Client: The target is a DUF7674 domain-containing protein from Sphingobacterium.

Target sequence: MKIIHKSDLLPLISAEIPEVSEEVNRLSSRENIAGAIQIVVTFMKDMLQHHNLPRVRWSMMFMGWLYGRSDAAVKEIIENLFVRSFNGMKRICNPQEWQSVETKIPYSLRSVYIRQLSSL

Starting nanobody, numbered sequentially along the chain: QVQLVETGGGLVQPGGSLKLSCAASGSIEDLIRMGWYRQAPGKQRELVATMFDDFPMISEDSVKGRFTISRDNAKNTVYLQMNSLKPEDTAVYYCNALDVSKKFGDYWGQGTQVTVSS

The predicted pose of the binder on its target:
């Protein structure tokens, strides 16, 4: 099973979330993981604002799989940027929408989220 | 290059079951995703289910609980178990795979027809 490193992330995001591929390709470095993750967060917030919950849930599950396959450096960036964004996503949702999204947060990411809430 | 071959389609009565298979062959590096799309006559192709490694993802509520995806990594084969079939499940079912090659090559099978009718 191949471990996903920084150099793999941008092509994989472009393949799985083609809506953001042009924006991802405009990043100055192919190893700008922070930029790529912020683009995904912005995309998911936009989908929430348009009530496209299936696309949000898909993206959430993809990010959970990506987290599990990633090396430690990529994992840290996902934790600190993607998981940290969950409160922002929740604020966009009504309670039913958030429940629909929250139930699809993979356990690995939910564990990070709970830990981050406890350490604030 | 990766080739995908679907089998298991056919004609079935409403309430029946079918199991689709898709076997991958060729120059495979690492198939990180295998899954199923379907296209009914006059409709756009839609995602049915996919499997990233051993993690299944069912995309539509209309098939949730009726369809199950599984994968045999030793055979590079993905399966779609379809139960409680309805006429609206009638479509050509396409296998899809993503290999980890330089461009994360996205590959498609030629499709297998599933027809659910009385």
């Amino acid at each position: 099973m191949k471990i996903i490193h920084k150099s793999d992330l941008l092509p994989l995001i472009s393949a799985e979330i083609p809506e953001v591929s042009e924006e991802v390709n405009r990043l100055s470095s192919r190893e700008n993981i922070a930029g790529a993750i912020q683009i995904v967060v912005t995309f998911m917030k936009d989908m929430l604002q348009h009530h496209n919950l299936p696309r949000v849930r898909w993206s959430m599950m993809f990010m959970g799989w990506l987290y599990g396959r990633s090396d430690a450096a990529v994992k840290e960036i996902i934790e600190n940027l993607f998981v940290r964004s969950f409160n922002g996503m929740k604020r966009i949702c009504n309670p039913q929408e958030w429940q629909s999204v929250e139930t699809k947060i993979p356990y690995s990411l939910r564990s990070v989220y709970i830990r981050q809430l406890s350490s604030l | 290059q990766v080739q995908l071959v679907e089998t298991g389609g056919g004609l079935v009565q409403p309430g029946g079951s079918l199991k689709l298979s898709c076997a991958a062959s060729g120059s495979i590096e690492d198939l990180i995703r295998m899954g199923w799309y379907r296209q009914a006559p006059g409709k756009q192709r839609e995602l049915v289910a996919t499997m990233f490694d051993d993690f299944p993802m069912i995309s539509e509520d209309s098939v949730k609980g009726r369809f199950t995806i599984s994968r045999d990594n030793a055979k590079n084969t993905v399966y779609l178990q379809m139960n409680s079939l309805k006429p609206e499940d009638t479509a050509v079912y396409y296998c899809n795979a993503l290999d980890v090659s330089k461009k994360f090559g996205d590959y498609w099978g030629q499709g297998t027809q599933v027809t659910v009718s009385s």

Consultant: Every structure and outcome here comes from computed predictions, with no affinities measured.

Client: What happens with D30→Y in the binder's CDR1?

Consultant: D30 hydrogen-bonds to the backbone of target K2 and forms a salt bridge with target R69. Predicted affinity decreases with tyrosine, so the starting design remains the template, the best design so far. The mutant has no reliable pose, but losing the negative charge beside R69 is a plausible cause.

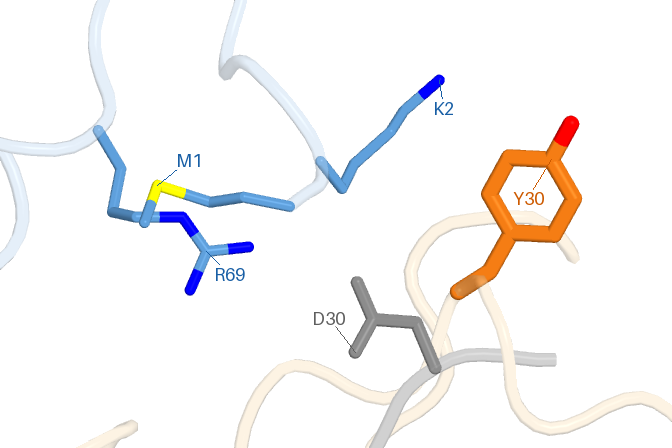
D30→Y near target M1, K2 and R69, with the old side chain in gray, the new one in orange and target residues in blue. Dashes in these pictures mark polar contacts in a single prediction; the discussion ignores those that don't recur across predictions.

Client: And D53→K, in CDR2?

Consultant: Binder D53 rests against target M1 and W65, hydrogen-bonds to W65 and pairs with R69. This mutation lowers predicted affinity and is dropped. Where the lysine sits is uncertain, though reversing the charge probably turns attraction to R69 into repulsion.

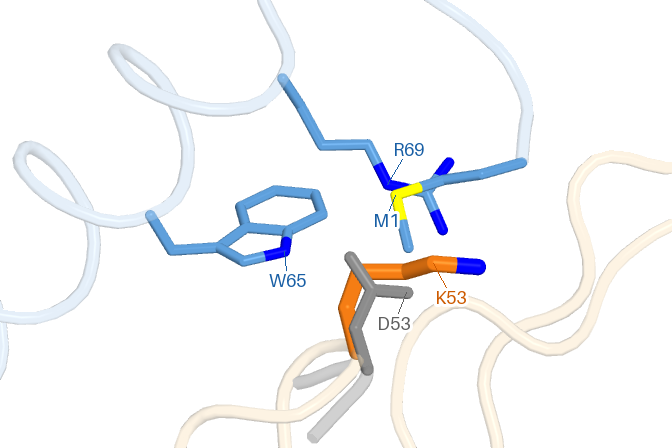
D53→K laid onto the template's pose, with target M1, W65 and R69.

Client: What about D30→S?

Consultant: This replaces the same aspartate that links the binder to target K2 and R69. Again predicted affinity decreases, and D30 stays. No dependable pose emerges. Since a small and a large neutral residue both fall short, charge seems to matter more than size here in this template.

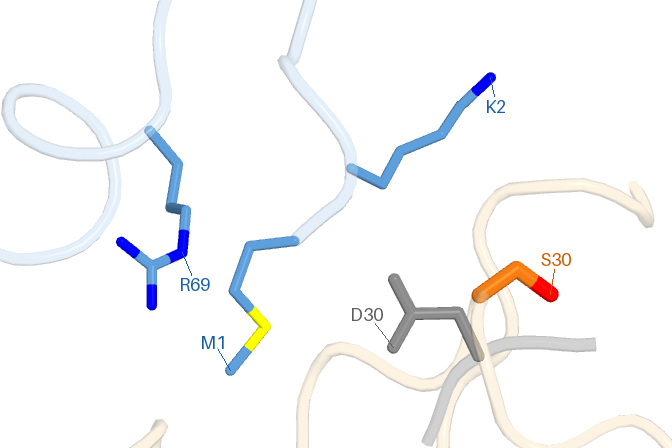
D30→S beside target M1, K2 and R69.

Client: How does T50→D fare?

Consultant: T50, in the binder's CDR2, lies against target W58. The mutant shows a decrease in predicted affinity, so threonine is kept. Its contacts cannot be assigned with confidence, but a carboxylate beside an aromatic ring may have to shed water without gaining a charged partner.

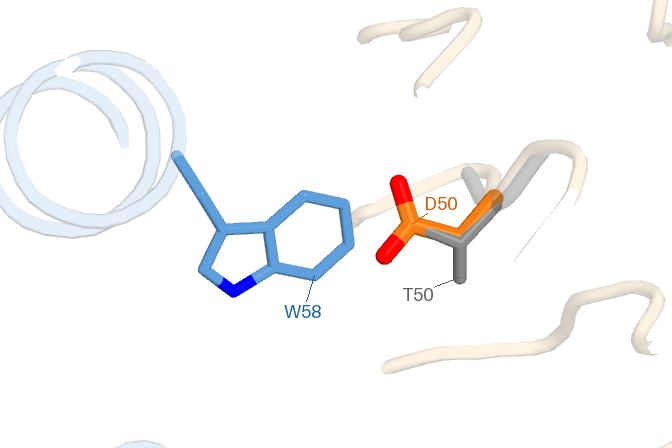
T50→D overlaid on the template's pose, next to target W58.

Client: What does F104→L do in CDR3?

Consultant: Binder F104 touches D8 and L12 on a target helix. Predicted affinity is essentially unchanged, and the template keeps phenylalanine. Leucine meets target P11 and L12, which suggests that the aromatic ring offers nothing a smaller hydrophobic side chain cannot match.

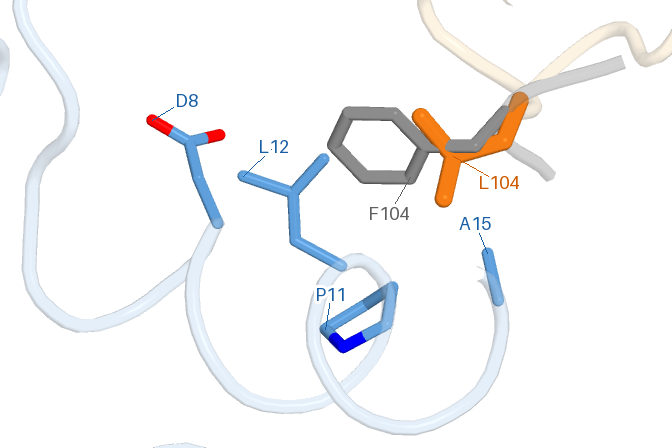
F104→L with target D8, P11, L12 and A15.

Client: And V100→E, in the same loop?

Consultant: Binder V100 leans on target K2. With glutamate, predicted affinity decreases, leaving the template as it is. The mutant cannot be placed reliably. A nearby lysine might seem to invite an acid, but target D8 is also in this region and could repel it.

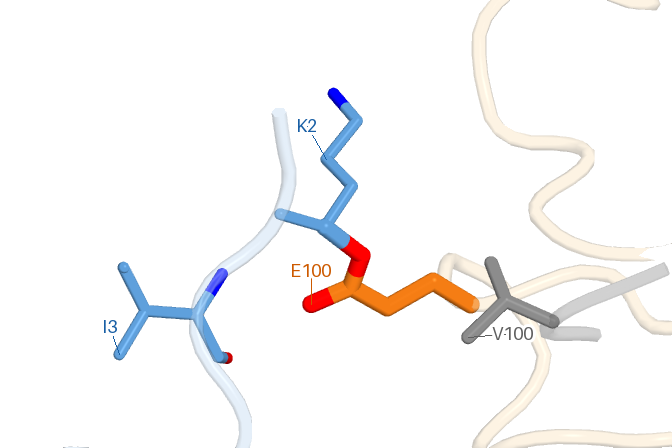
V100→E near target K2 and I3.

Client: What comes of R33→Y?

Consultant: R33, in the binder's CDR1, lies along target E16 and forms a salt bridge with it. The swap decreases predicted affinity, so arginine stays. There is no trustworthy pose to inspect, but tyrosine cannot balance the glutamate's charge, which is the likely cost.

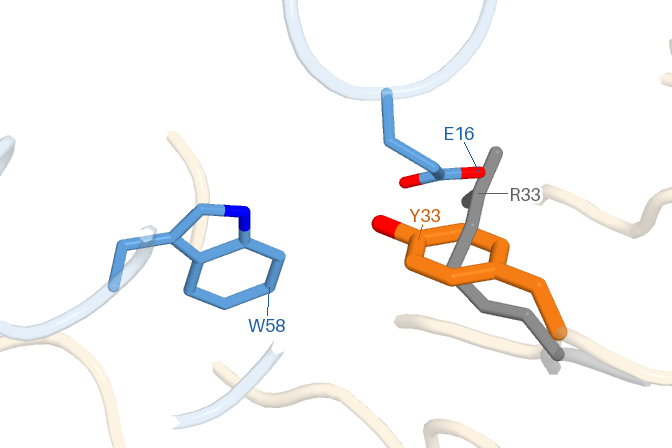
R33→Y laid onto the template's pose, with target E16 and W58.

Client: How about D53→H?

Consultant: The binder's aspartate here contacts target M1, W65 and R69. Predicted affinity goes down, and the template retains D53. Histidine's placement is unresolved. It is mostly neutral, so together with the lysine mutant it suggests that avoiding a positive charge is not enough, and that R69 favors an acidic partner.

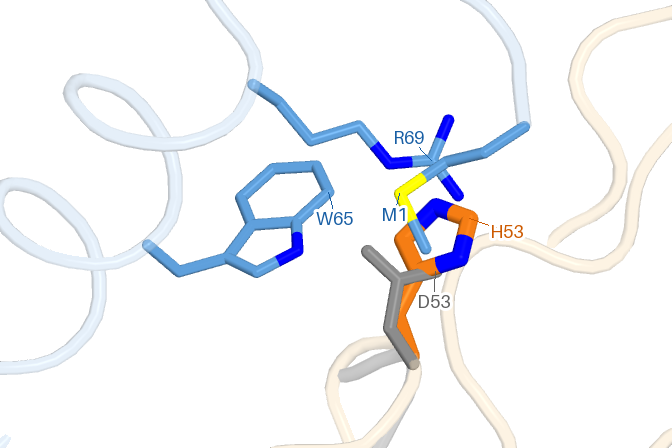
D53→H superimposed on the template's pose, beside target M1, W65 and R69.

Client: What happens with V100→R?

Consultant: The template still has valine against target K2. Predicted affinity increases sharply, and this mutant becomes the template. R100 hydrogen-bonds to the backbone of target I3 and makes a salt bridge with D8. Its length and positive charge probably let it engage partners that valine cannot, which also fits the decrease with glutamate.

Other contacts shift too. The backbone of binder E29 gains a hydrogen bond to target K2, binder M57 reaches target F62, and binder E60 pairs with target R57. Meanwhile binder F52 leaves target W58, and binder D30 loses its links to target K2 and R69, so the earlier lesson about D30 may no longer apply.

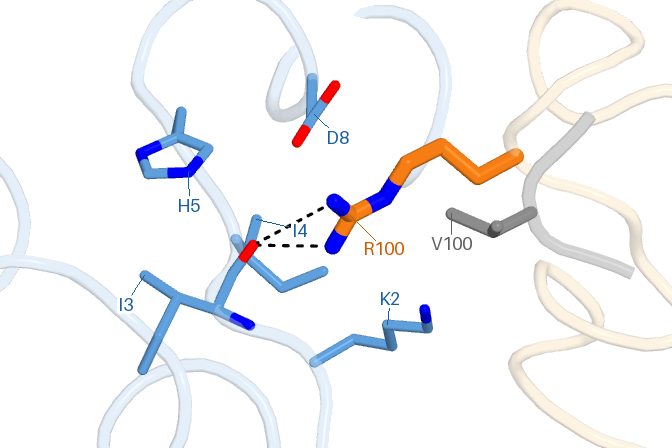
V100→R among target K2, I3, I4, H5 and D8.

Client: And R100→S from there?

Consultant: Binder R100 holds the target's I3 backbone and D8 side chain. Serine brings a decrease in predicted affinity, so arginine is carried forward. S100 only grazes target K2 and D8, apparently lacking the reach and charge to replace it.

Elsewhere, binder I32, Y37 and E60 gain contacts with target K2, A15 and P54, respectively, while binder E29, L98 and F104 lose theirs with target K2, A15 and L12.

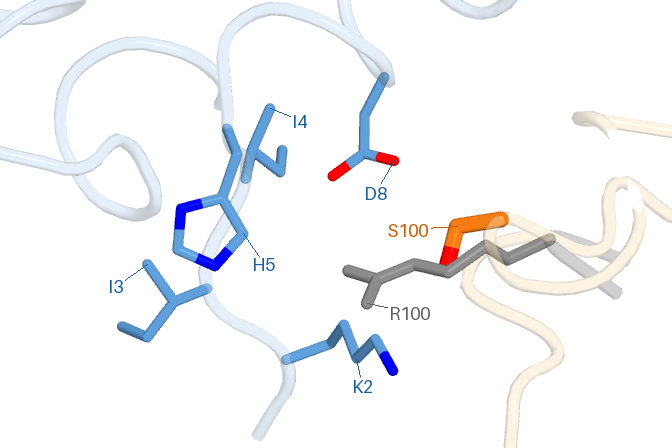
R100→S with target K2, I3, I4, H5 and D8.

Client: What does M57→H do in CDR2?

Consultant: Binder M57 nestles against target W58, M61 and F62, a hydrophobic patch on a helix. Predicted affinity decreases, and methionine stays. H57 keeps W58 and M61 and touches target R57, but misses F62. A rigid, polar ring probably suits this patch less well than a flexible, nonpolar chain. The decrease comes even though binder F52 picks up target W58 and M61, and binder D53 gains a hydrogen bond to target W65.

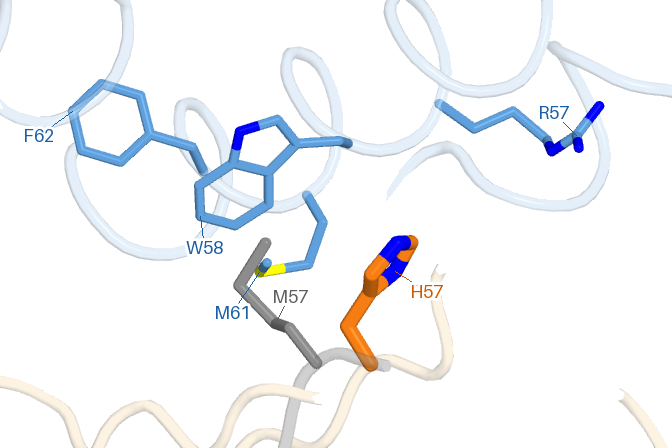
M57→H against target R57, W58, M61 and F62.

Client: How does F104→S turn out?

Consultant: In the current template, binder F104 covers target D8, P11 and L12. Predicted affinity increases, and S104 joins R100 in the template. Serine makes no lasting contact with the target, so its own contacts do not explain the gain.

Binder Y37 now hydrogen-bonds to the backbone of target A15, and binder T50 and F52 meet target E16 and L12, respectively, while binder L98 leaves A15. Removing bulk may let the rest of the binder settle differently. Leucine, tried in an earlier template, may have been too large to allow that.

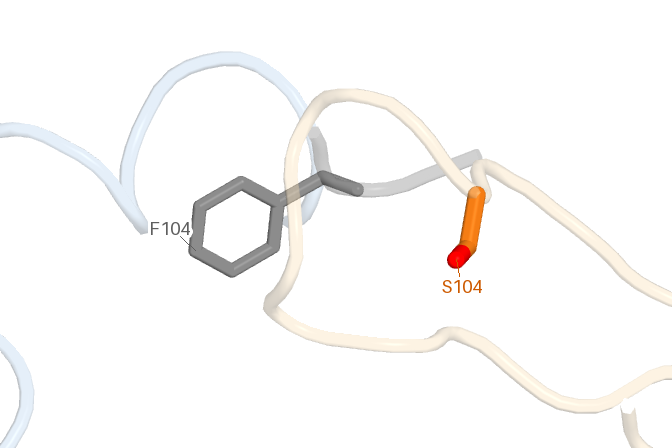
F104→S with the old binder laid onto the new pose and no target residue near enough to draw.

Client: What about M57→T?

Consultant: The binder's methionine spans target W58, M61 and F62. Here the decrease in predicted affinity is large, and M57 is retained. The mutant yields no credible pose. Threonine is short, branched and partly polar, so it probably cannot cover the patch. Both replacements point to a need for a long, nonpolar side chain.

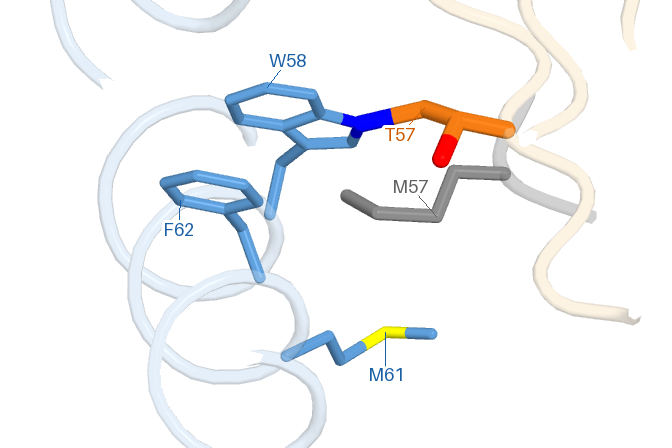
M57→T beside target W58, M61 and F62.

Client: And F52→M?

Consultant: F52, in the binder's CDR2, sits among target L12, E16, F62 and W65. Methionine increases predicted affinity and enters the template. It keeps E16, F62 and W65 but gives up L12. Binder R33 gains a hydrogen bond to the backbone of target A15, binder L47 meets target P18, and binder D53 presses against target R69. A slimmer hydrophobic side chain may fill this spot while letting its neighbors approach more closely.

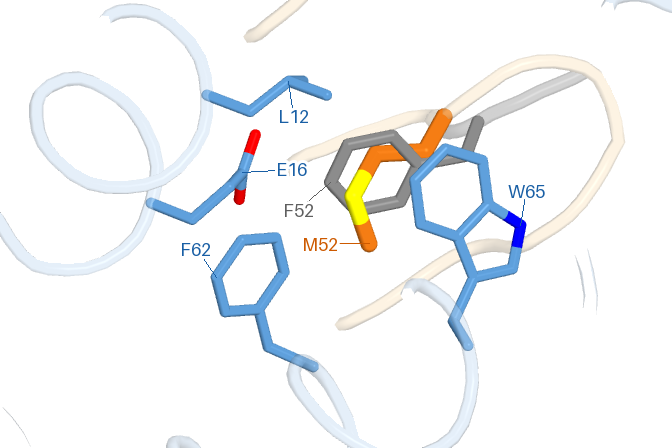
F52→M among target L12, E16, F62 and W65.

Client: What is the effect of D106→Q?

Consultant: D106, in the binder's CDR3, has no persistent contact with the target. Predicted affinity stays about level, so the template keeps aspartate. Glutamine just brushes target A15, and the position is probably too peripheral for this change of charge to matter.

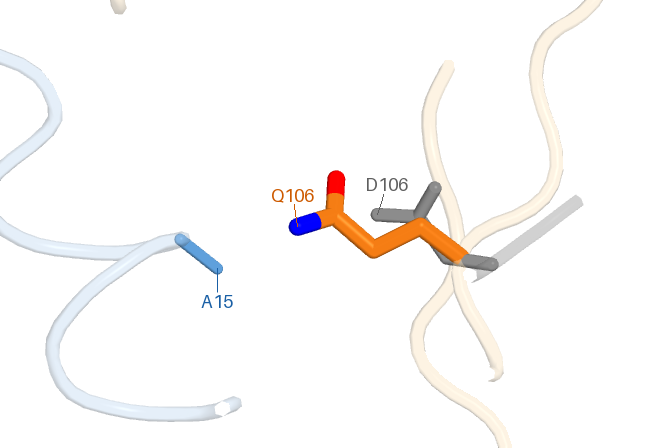
D106→Q near target A15.

Client: How does M52→L fare?

Consultant: Binder M52 contacts target E16, F62 and W65. With leucine, predicted affinity increases, and the mutant becomes the template. L52 touches the same residues, so its partners alone do not explain the difference. Next door, binder D53 now lies against target K2 and hydrogen-bonds to its backbone. Compact, branched leucine may seat the loop better than either methionine or phenylalanine.

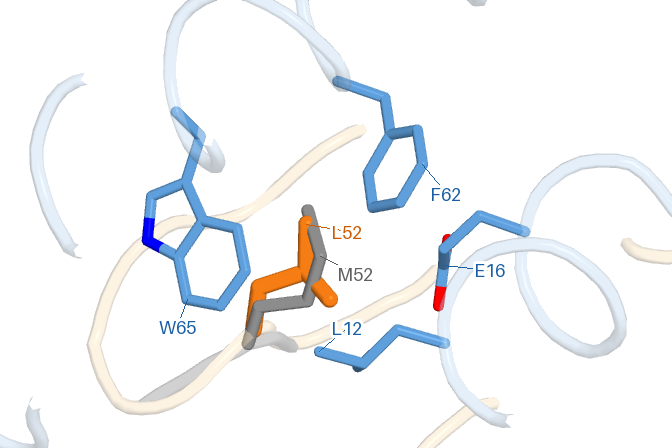
M52→L with target L12, E16, F62 and W65.

Client: Which design comes out best overall?

Consultant: The one carrying F52→L, V100→R and F104→S, whose predicted affinity is far above that of the starting nanobody. Its interface is modelled with confidence.

Final sequence: QVQLVETGGGLVQPGGSLKLSCAASGSIEDLIRMGWYRQAPGKQRELVATMLDDFPMISEDSVKGRFTISRDNAKNTVYLQMNSLKPEDTAVYYCNALDRSKKSGDYWGQGTQVTVSS

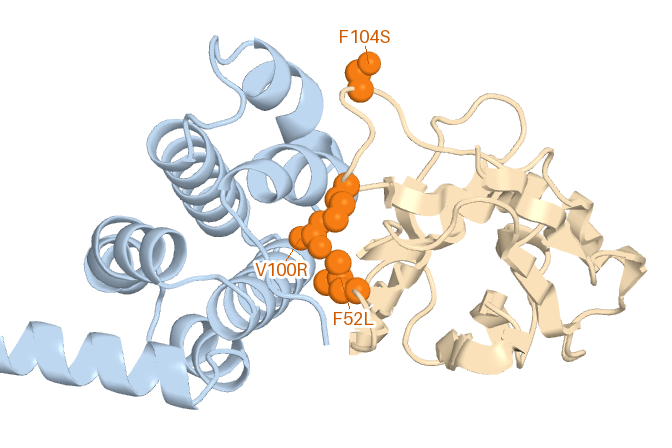
The whole final complex, with the target in pale blue, the binder in pale orange and the side chains that differ from the start as orange spheres.

Client: So what does this target want from a binder?

Consultant: The predictions favor matched charges around a hydrophobic center. Binder position 100 suits arginine, reaching target D8 and the I3 backbone. Binder R33 pairs with target E16, and binder D53 with target R69. In the final model, binder D54 also pairs with R69 and binder E60 with target R57, though no mutant tests either.

In the center, they favor a long, nonpolar methionine at binder position 57 against target W58, M61 and F62, and a compact leucine at binder position 52 against target F62 and W65. Binder T50 fits between target W58 and E16, hydrogen-bonding to the latter. At binder position 104, a small serine is preferred to phenylalanine, even at the cost of direct contact.

On the binder, the predictions argue against acids at 50 or 100, serine at 100, removing the charges at 33 or 53, and short or polar side chains at 57. Replacing D30 is also unfavorable in the starting design, although it has no steady target contact in the final model.